The target is the FAD assembly factor SdhE from Alphaproteobacteria.

Target sequence: MTDLTPLTEIETLKKAIRYRAEHRGTKEADWLIGGFIRSHISDFSNEEIHHLKSLVDLDDESFFKQVDSPQKPYLMLIQLFKTYKDSL

Starting nanobody, the binder (numbered sequentially along the chain): QVQLVETGGGLVQAGGSLRLSCAASGSVSRILKVGWFRQAPGKEREFVATINGFFGSTYYADSVKGRFTISRDNGKNMVYLQMHSLKPEDTAIYYCAARLVGFTGSPDAYGYWGQGTQVTVSS

Folding the sequences together gives this model.
């Protein structure tokens, strides 16, 4: 079953995700996480956008703990992020 | 560096079925999406279907919904396009294409393309 979240709400979430990813508080995190989101925000389904929102809302310490020890629902998001990081 | 090879094209009567295969090699762990596109003589290449390699989500052009199914074989680096209820207007060269993680082009652009396989549907 596809996520039925209204399109205007999804676009609002995408904007919030982009802003949070690009404003982490260090140049390194802004570049890495912001770059990931900028490159791939259009490649996520509505369900994935909801999970992505909760992932990027984590502070940097918590975010990188997920990178080191990924948990549901972030397993595939973290795999994608690590693949992105390795492509740089 | 990804290389893609399509197989399975051929001649089939209207109403028939065909399965196309796309074999990927090279940096296959970096493939984000694989798409099928087709181009009929004298027409622009058009989108057919896509599958996301990380999340498994699929999308179809309206003209093929309900008749075509895109799928992948975990671990074999194969993507398939199962075509049913074929019509003469499905006649085209079919291409598979890959979009890699980290690709900076347009969101709907694919950086790597196969050489294509001909599908001909006779009436």
């Amino acid at each position: 079953m596809t996520d039925l979240t209204p399109l205007t709400e999804i676009e609002t979430l995408k904007k919030a995700i982009r802003y949070r990813a690009e404003h982490r508080g260090t140049k390194e995190a802004d570049w890495l996480i912001g770059g990931f989101i900028r490159s791939h925000i259009s490649d996520f389904s509505n369900e994935e956008i909801h999970h992505l929102k909760s992932l990027v809302d984590l502070d940097d310490e918590s975010f990188f703990k997920q990178v080191d020890s990924p948990q549901k629902p972030y397993l595939m998001l973290i795999q994608l992020f690590k693949t992105y990081k390795d492509s740089l | 560096q990804v290389q893609l090879v399509e197989t399975g094209g051929g001649l089939v009567q209207a109403g028939g079925s065909l399965r196309l295969s796309c074999a990927a090699s090279g940096s296959v762990s970096r493939i984000l999406k694989v798409g099928w596109f087709r181009q009929a003589p004298g027409k622009e290449r058009e989108f057919v279907a896509t599958i996301n390699g990380f999340f498994g989500s699929t999308y179809y052009a309206d003209s093929v919904k309900g008749r075509f199914t895109i799928s992948r074989d975990n671990g074999k680096n194969m993507v398939y396009l199962q075509m049913h209820s074929l019509k003469p207007e499905d006649t085209a060269i079919y291409y598979c294409a890959a979009r890699l993680v980290g690709f900076t082009g347009s969101p709907d652009a694919y950086g790597y393309w196969g050489q294509g396989t001909q599908v001909t549907v006779s009436s």

All structures and binding changes described here are computed predictions, and none has been measured.

## Round 1: T104R

The binder's T104, in CDR3, makes no steady contact with the target. Is binding predicted to be weaker or stronger with T104R?

Prediction: Neither. It is about the same, so the starting design remains the current lead. The arginine only grazes the target's S39 and Y84, which is probably too little contact for its extra length and charge to matter.

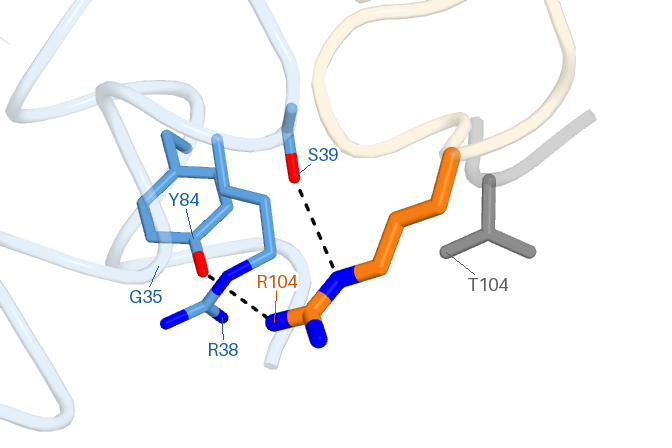
T104R near the target's G35, R38, S39 and Y84, with the old side chain in gray, the new one in orange and target residues in blue. In every panel, a dashed line is a polar contact in that particular model; the text follows the consensus of the predictions, so the two can differ.

## Round 2: L32T

The binder's L32, in CDR1, rests against the target's D43 and L80. If I introduce L32T, does predicted binding go down?

Prediction: Yes, it drops sharply, and the variant has no reliable placement on the target. Threonine is shorter and more polar than leucine, so it probably cannot supply the same nonpolar contact with L80.

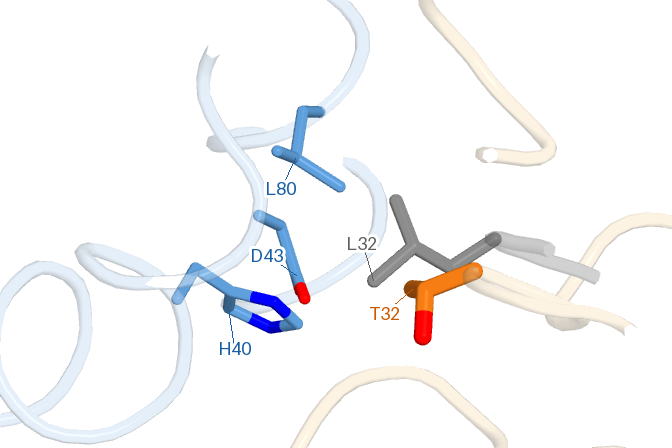
L32T with the target's H40, D43 and L80.

## Round 3: F55H

In CDR2, the binder's F55 nestles among the target's F44, E48, M76, L77 and L80. Does F55H reduce predicted binding?

Prediction: Yes, it reduces it greatly, leaving no dependable model of the complex. Histidine keeps a flat ring, but a smaller one with polar nitrogens. That is likely a poor match for this mostly hydrophobic patch.

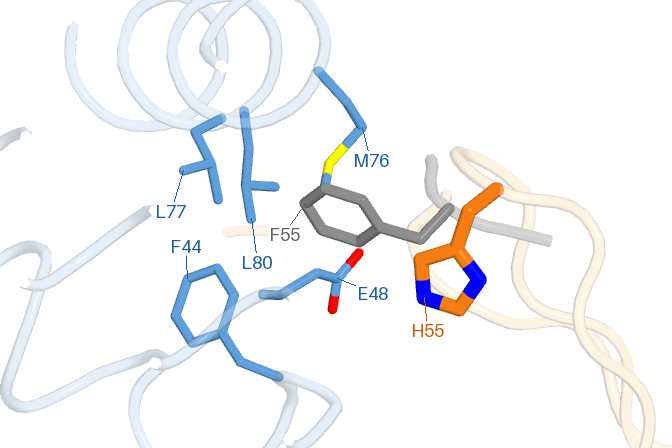
F55H with the target's F44, E48, M76, L77 and L80.

## Round 4: F55Y

F55Y adds a hydroxyl to the same binder ring, which lies against the target's F44, E48, M76, L77 and L80. Predict the direction in which it shifts affinity.

Prediction: Downward; affinity likely drops a long way. How the variant would sit on the target is uncertain. The hydroxyl may lack room or a well-placed hydrogen-bond partner, even with E48 nearby.

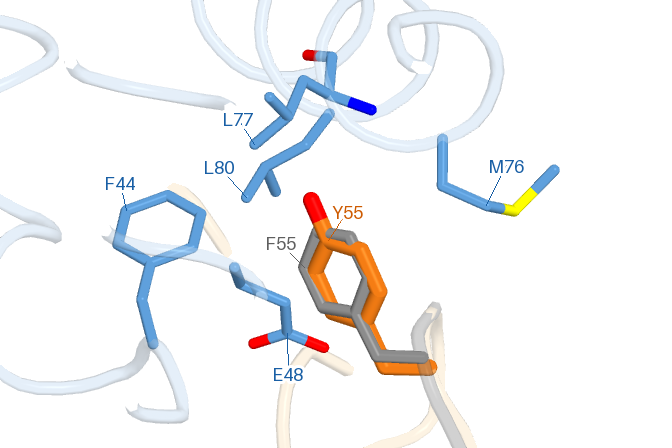
F55Y with the target's F44, E48, M76, L77 and L80.

## Round 5: V101N

The binder's V101, in CDR3, is tucked against the target's H40, L80, T83 and Y84. True or false: the V101N variant is predicted to bind less tightly than the current lead.

Prediction: True, much less tightly, and no convincing binding arrangement emerges. Asparagine is close to valine in size, but its amide prefers water or hydrogen bonds. Burying it against L80 and the ring of Y84 is probably costly.

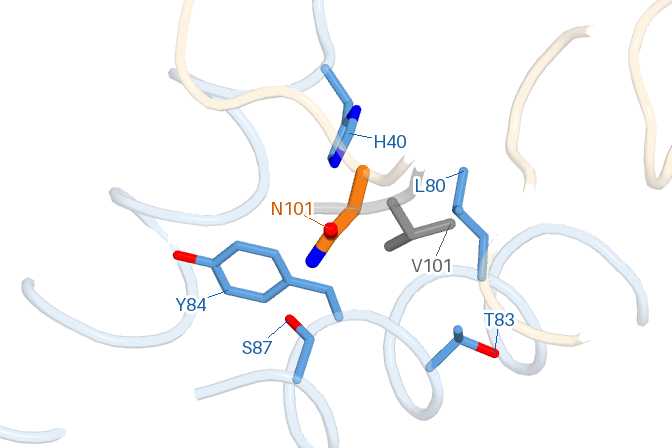
V101N laid onto the earlier design's pose, with the target's H40, L80, T83, Y84 and S87.

## Round 6: L32P

L32P replaces the binder leucine that touches the target's D43 and L80. Is the binder expected to hold on more weakly or more strongly?

Prediction: Far more weakly, with no trustworthy position on the target. Proline is nonpolar, but its side chain loops back onto the backbone. It probably lacks the reach needed here and may also distort CDR1.

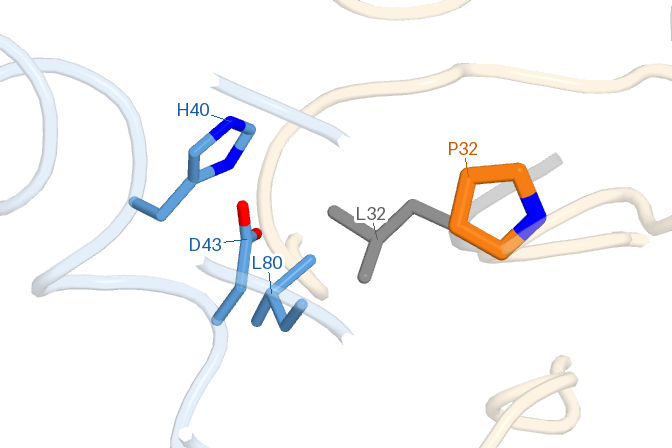
L32P laid onto the earlier design's pose, with the target's H40, D43 and L80.

## Round 7: N52H

The binder's N52, in CDR2, forms a hydrogen bond to the backbone of the target's D43. If I introduce N52H, does modelled binding go down?

Prediction: Yes, it drops clearly. The histidine only brushes D43, and the hydrogen bond is gone. Histidine can make such bonds, but its bulkier ring probably cannot put a nitrogen where the asparagine amide does.

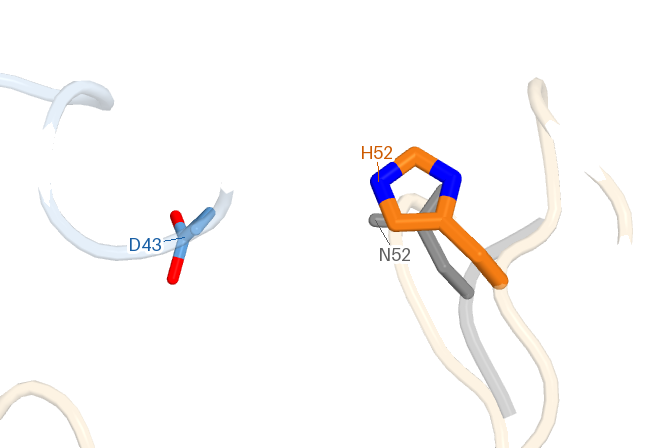
N52H with the target's D43.

## Round 8: F55L

F55L puts an aliphatic side chain in place of the binder ring that contacts the target's F44, E48, M76, L77 and L80. Does it reduce computed binding?

Prediction: Yes, heavily, and the variant cannot be placed with any certainty. Hydrophobic character alone is apparently not enough. Taken with histidine and tyrosine, leucine suggests that this patch needs the size, flat shape and nonpolar edge of phenylalanine together.

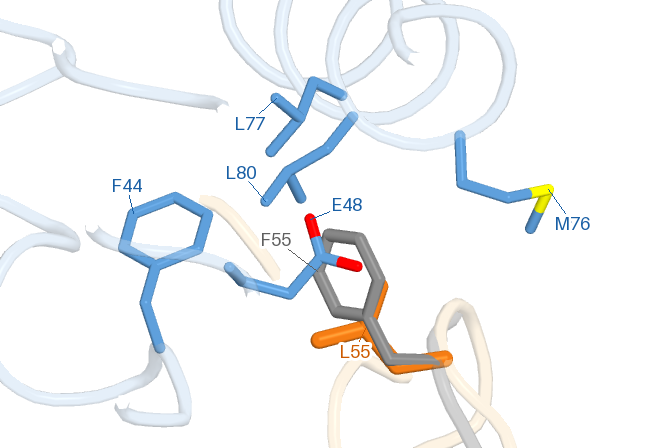
F55L with the target's F44, E48, M76, L77 and L80.

## Round 9: L32M

L32M puts an unbranched, sulfur-containing side chain where the binder's leucine meets the target's D43 and L80. Which way is affinity predicted to shift?

Prediction: Upward; affinity likely rises, and this variant becomes the current lead. M32 keeps both contacts and also reaches the target's H40, while the binder's F54 gains contact with the target's M76. Methionine seems to fill the space better because it is longer and more flexible than leucine while remaining nonpolar.

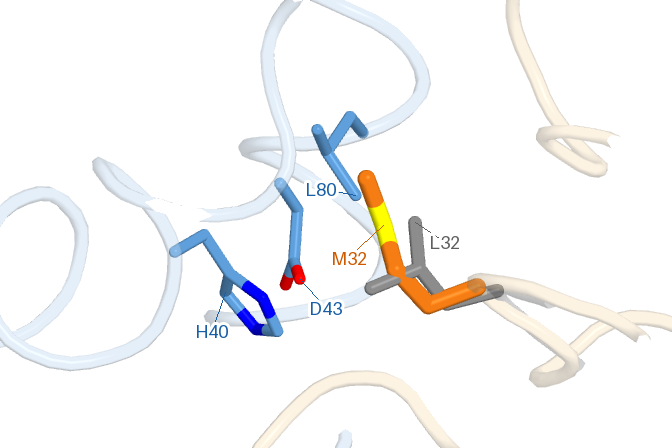
L32M with the target's H40, D43 and L80.

## Round 10: F54N

In the current lead, F54 of CDR2 lies across the target's M76, Q79, L80 and T83. True or false: the F54N variant is expected to bind less tightly.

Prediction: True, by a wide margin, and no credible bound arrangement is found. A small polar amide probably cannot replace the broad ring that covers this stretch of target helix, even though Q79 and T83 are themselves polar.

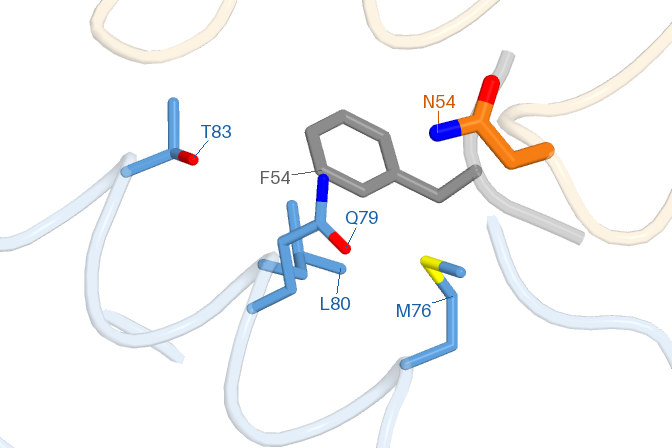
F54N laid onto the earlier design's pose, with the target's M76, Q79, L80 and T83.

## Round 11: V101I

V101I adds one carbon to the binder side chain that sits against the target's H40, L80, T83 and Y84. Is predicted binding weaker or stronger?

Prediction: Much weaker. Isoleucine touches the same target residues, but the binder's F54 loses contact with the target's T83. That change alone hardly explains so large a drop. One possibility is that valine already fills the space, and extra bulk nudges its neighbours out of place.

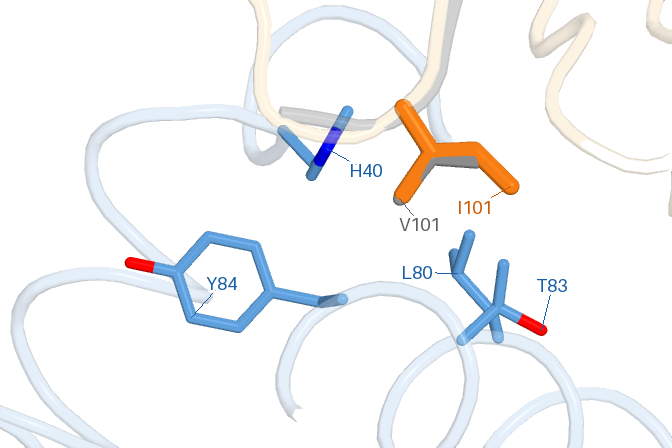
V101I with the target's H40, L80, T83 and Y84.

## Round 12: V101R

The binder's V101 still contacts the target's H40, L80, T83 and Y84. If I introduce V101R, does expected binding go down?

Prediction: Yes, it drops steeply, and the binder's position becomes uncertain. Arginine is both long and charged. Together with asparagine and isoleucine, it points to a site that tolerates neither polarity nor added size.

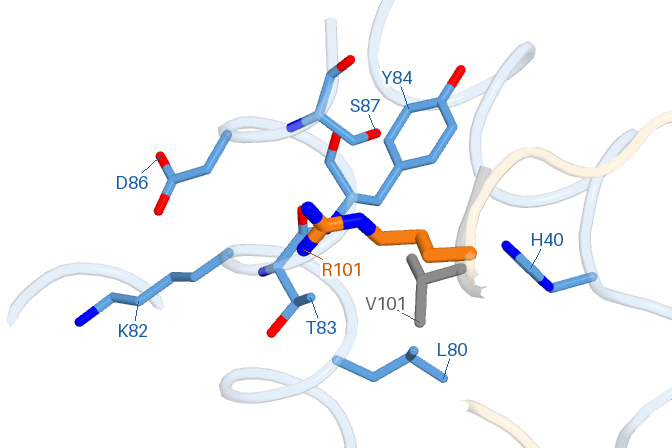
V101R laid onto the earlier design's pose, with the target's H40, L80, K82, T83, Y84, D86 and S87.

## Round 13: F103P

The binder's F103, in CDR3, makes only glancing contact with the target's S39. Does F103P reduce predicted binding?

Prediction: No, it increases it, and the current lead now carries L32M/F103P. The proline settles against the target's Y84 and L88. Next door, the binder's T104 now leans on the target's S39 and makes a backbone hydrogen bond to it. Proline restricts the backbone, so it may favor a loop shape that brings both residues onto the target.

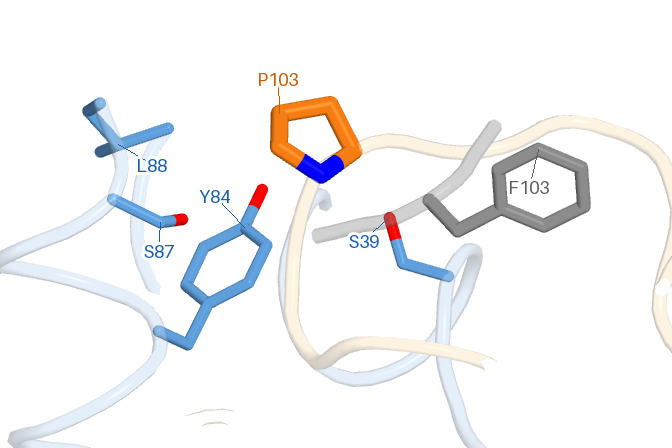
F103P with the target's S39, Y84, S87 and L88, the old binder laid onto the new pose.

## Round 14: R99K

In the current lead, R99 of CDR3 forms a salt bridge with the target's D43 and a hydrogen bond to the backbone of its S39. Predict which way R99K moves affinity.

Prediction: Upward; affinity likely rises, making L32M/R99K/F103P the current lead. Lysine keeps both interactions and also fits closely against D43. Its smaller charged tip may suit this space better than arginine's broad guanidinium group while supplying the same positive charge.

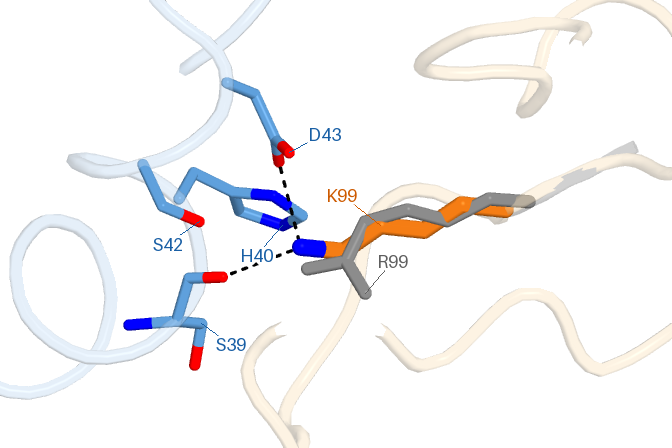
R99K with the target's S39, H40, S42 and D43.

## Round 15: G102K

The binder's G102, in CDR3, uses its backbone to hydrogen-bond with the target's H40. True or false: the G102K variant is predicted to bind less tightly than the current lead.

Prediction: True, far less tightly. The bond to H40 survives, but the binder loses contacts elsewhere: M32 with the target's H40, F54 with M76, and the hydrogen bond from K99 to S39. The binder's D108 also comes close to the target's D43, bringing like charges together. The loop may need glycine's small size or backbone freedom to sit properly.

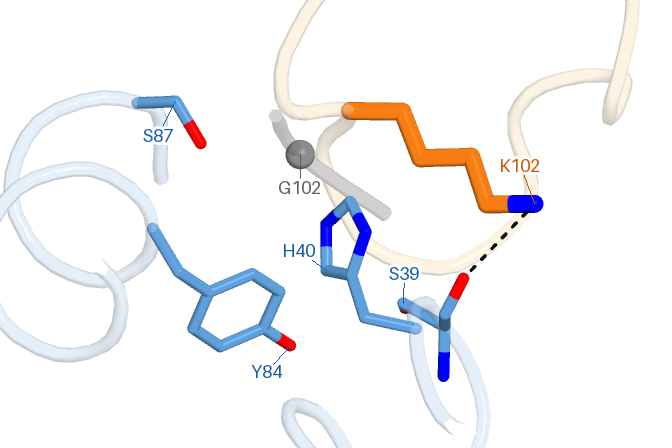
G102K with the target's S39, H40, Y84 and S87.

## Round 16: P107A

In the current lead, P107 of CDR3 just skims the target's S42. Is modelled binding weaker or stronger with P107A?

Prediction: Neither; it is roughly equal, and the current lead stays. A107 makes a backbone hydrogen bond to S42. The new bond may merely replace one with water, or be offset by the loss of proline's rigidity.

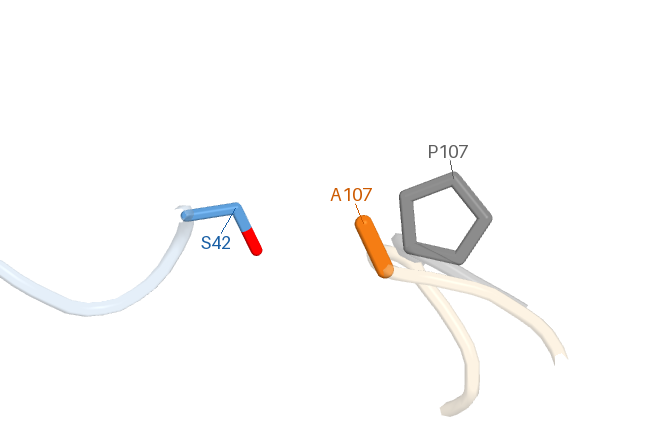
P107A with the target's S42.

## Round 17: P103F

The binder's P103 rests on the target's Y84 and L88. If I introduce P103F, restoring the original residue with K99 now present, does predicted binding go down?

Prediction: Yes, it drops a great deal. The phenylalanine again only grazes the target's S39. The binder's T104 loses its backbone hydrogen bond to S39, and its F55 loses contact with the target's L80. This supports the idea that proline helps seat the loop, which a larger hydrophobic side chain does not achieve.

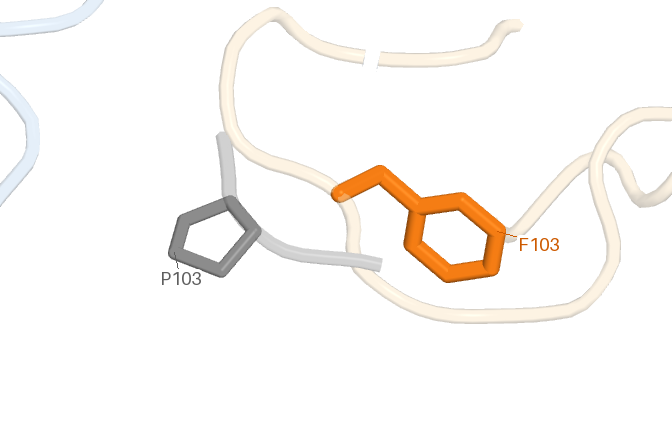
P103F, with the old binder laid onto the new pose and no target residue close enough to be drawn.

## Round 18: M32Q

The binder's M32 lies against the target's H40, D43 and L80. Does M32Q reduce computed binding?

Prediction: Yes, it reduces it severely, and no reliable complex emerges. Glutamine has nearly methionine's length but ends in a polar amide. With the threonine and proline results, this suggests that the position needs both reach and nonpolar character.

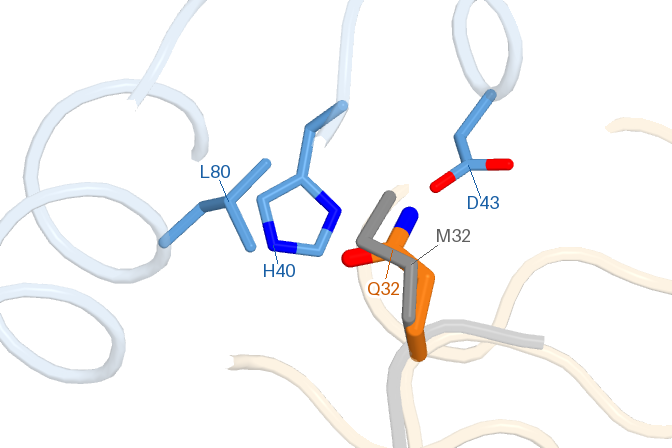
M32Q with the target's H40, D43 and L80.

## What this target wants from a binder

The best design carries L32M/R99K/F103P. It is predicted to bind far better than the starting nanobody, and its interface is modelled with confidence.

Final sequence: QVQLVETGGGLVQAGGSLRLSCAASGSVSRIMKVGWFRQAPGKEREFVATINGFFGSTYYADSVKGRFTISRDNGKNMVYLQMHSLKPEDTAIYYCAAKLVGPTGSPDAYGYWGQGTQVTVSS

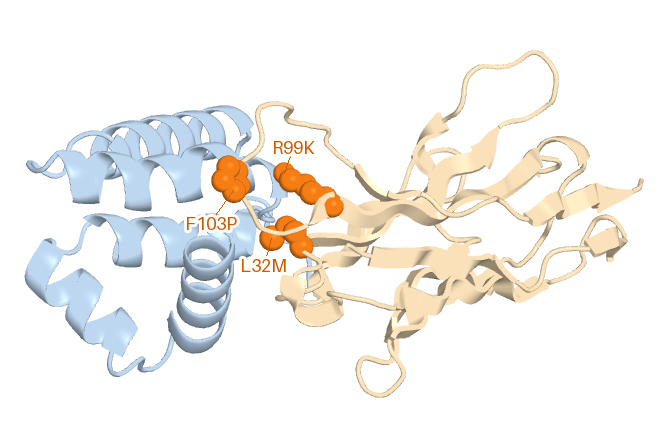
The whole final complex, with the target in pale blue, the binder in pale orange and the side chains that differ from the start as orange spheres.

The predictions favor closely fitted nonpolar side chains around the target's L80, which the binder's M32, F54, F55 and V101 all touch. Position 32 does best with methionine, long and flexible enough to reach the target's H40. Phenylalanine is favored at 54, along the target helix from M76 to T83, and at 55, against F44, M76 and L77. Position 101 prefers compact valine beside the target's Y84.

The target's D43 anchors the polar contacts. The predictions favor lysine at binder position 99 for a salt bridge to it, and asparagine at 52 for a hydrogen bond to its backbone. The binder's K33 also forms a salt bridge with D43, and its S57 hydrogen-bonds to the target's E48, though neither position is varied here.

In CDR3, the predictions favor glycine at 102 and proline at 103. Together they appear to hold the loop against the target's S39, H40, Y84 and L88. Binder positions 104 and 107 each tolerate the one substitution tried, with no clear gain.

The predictions argue against polar side chains at binder positions 32, 54, 55 and 101, shorter ones at 32, and added bulk at 52, 101 and 102. Even conservative mutations such as F55Y, F55L and V101I bring large predicted losses, so shape appears to matter as much as chemical class.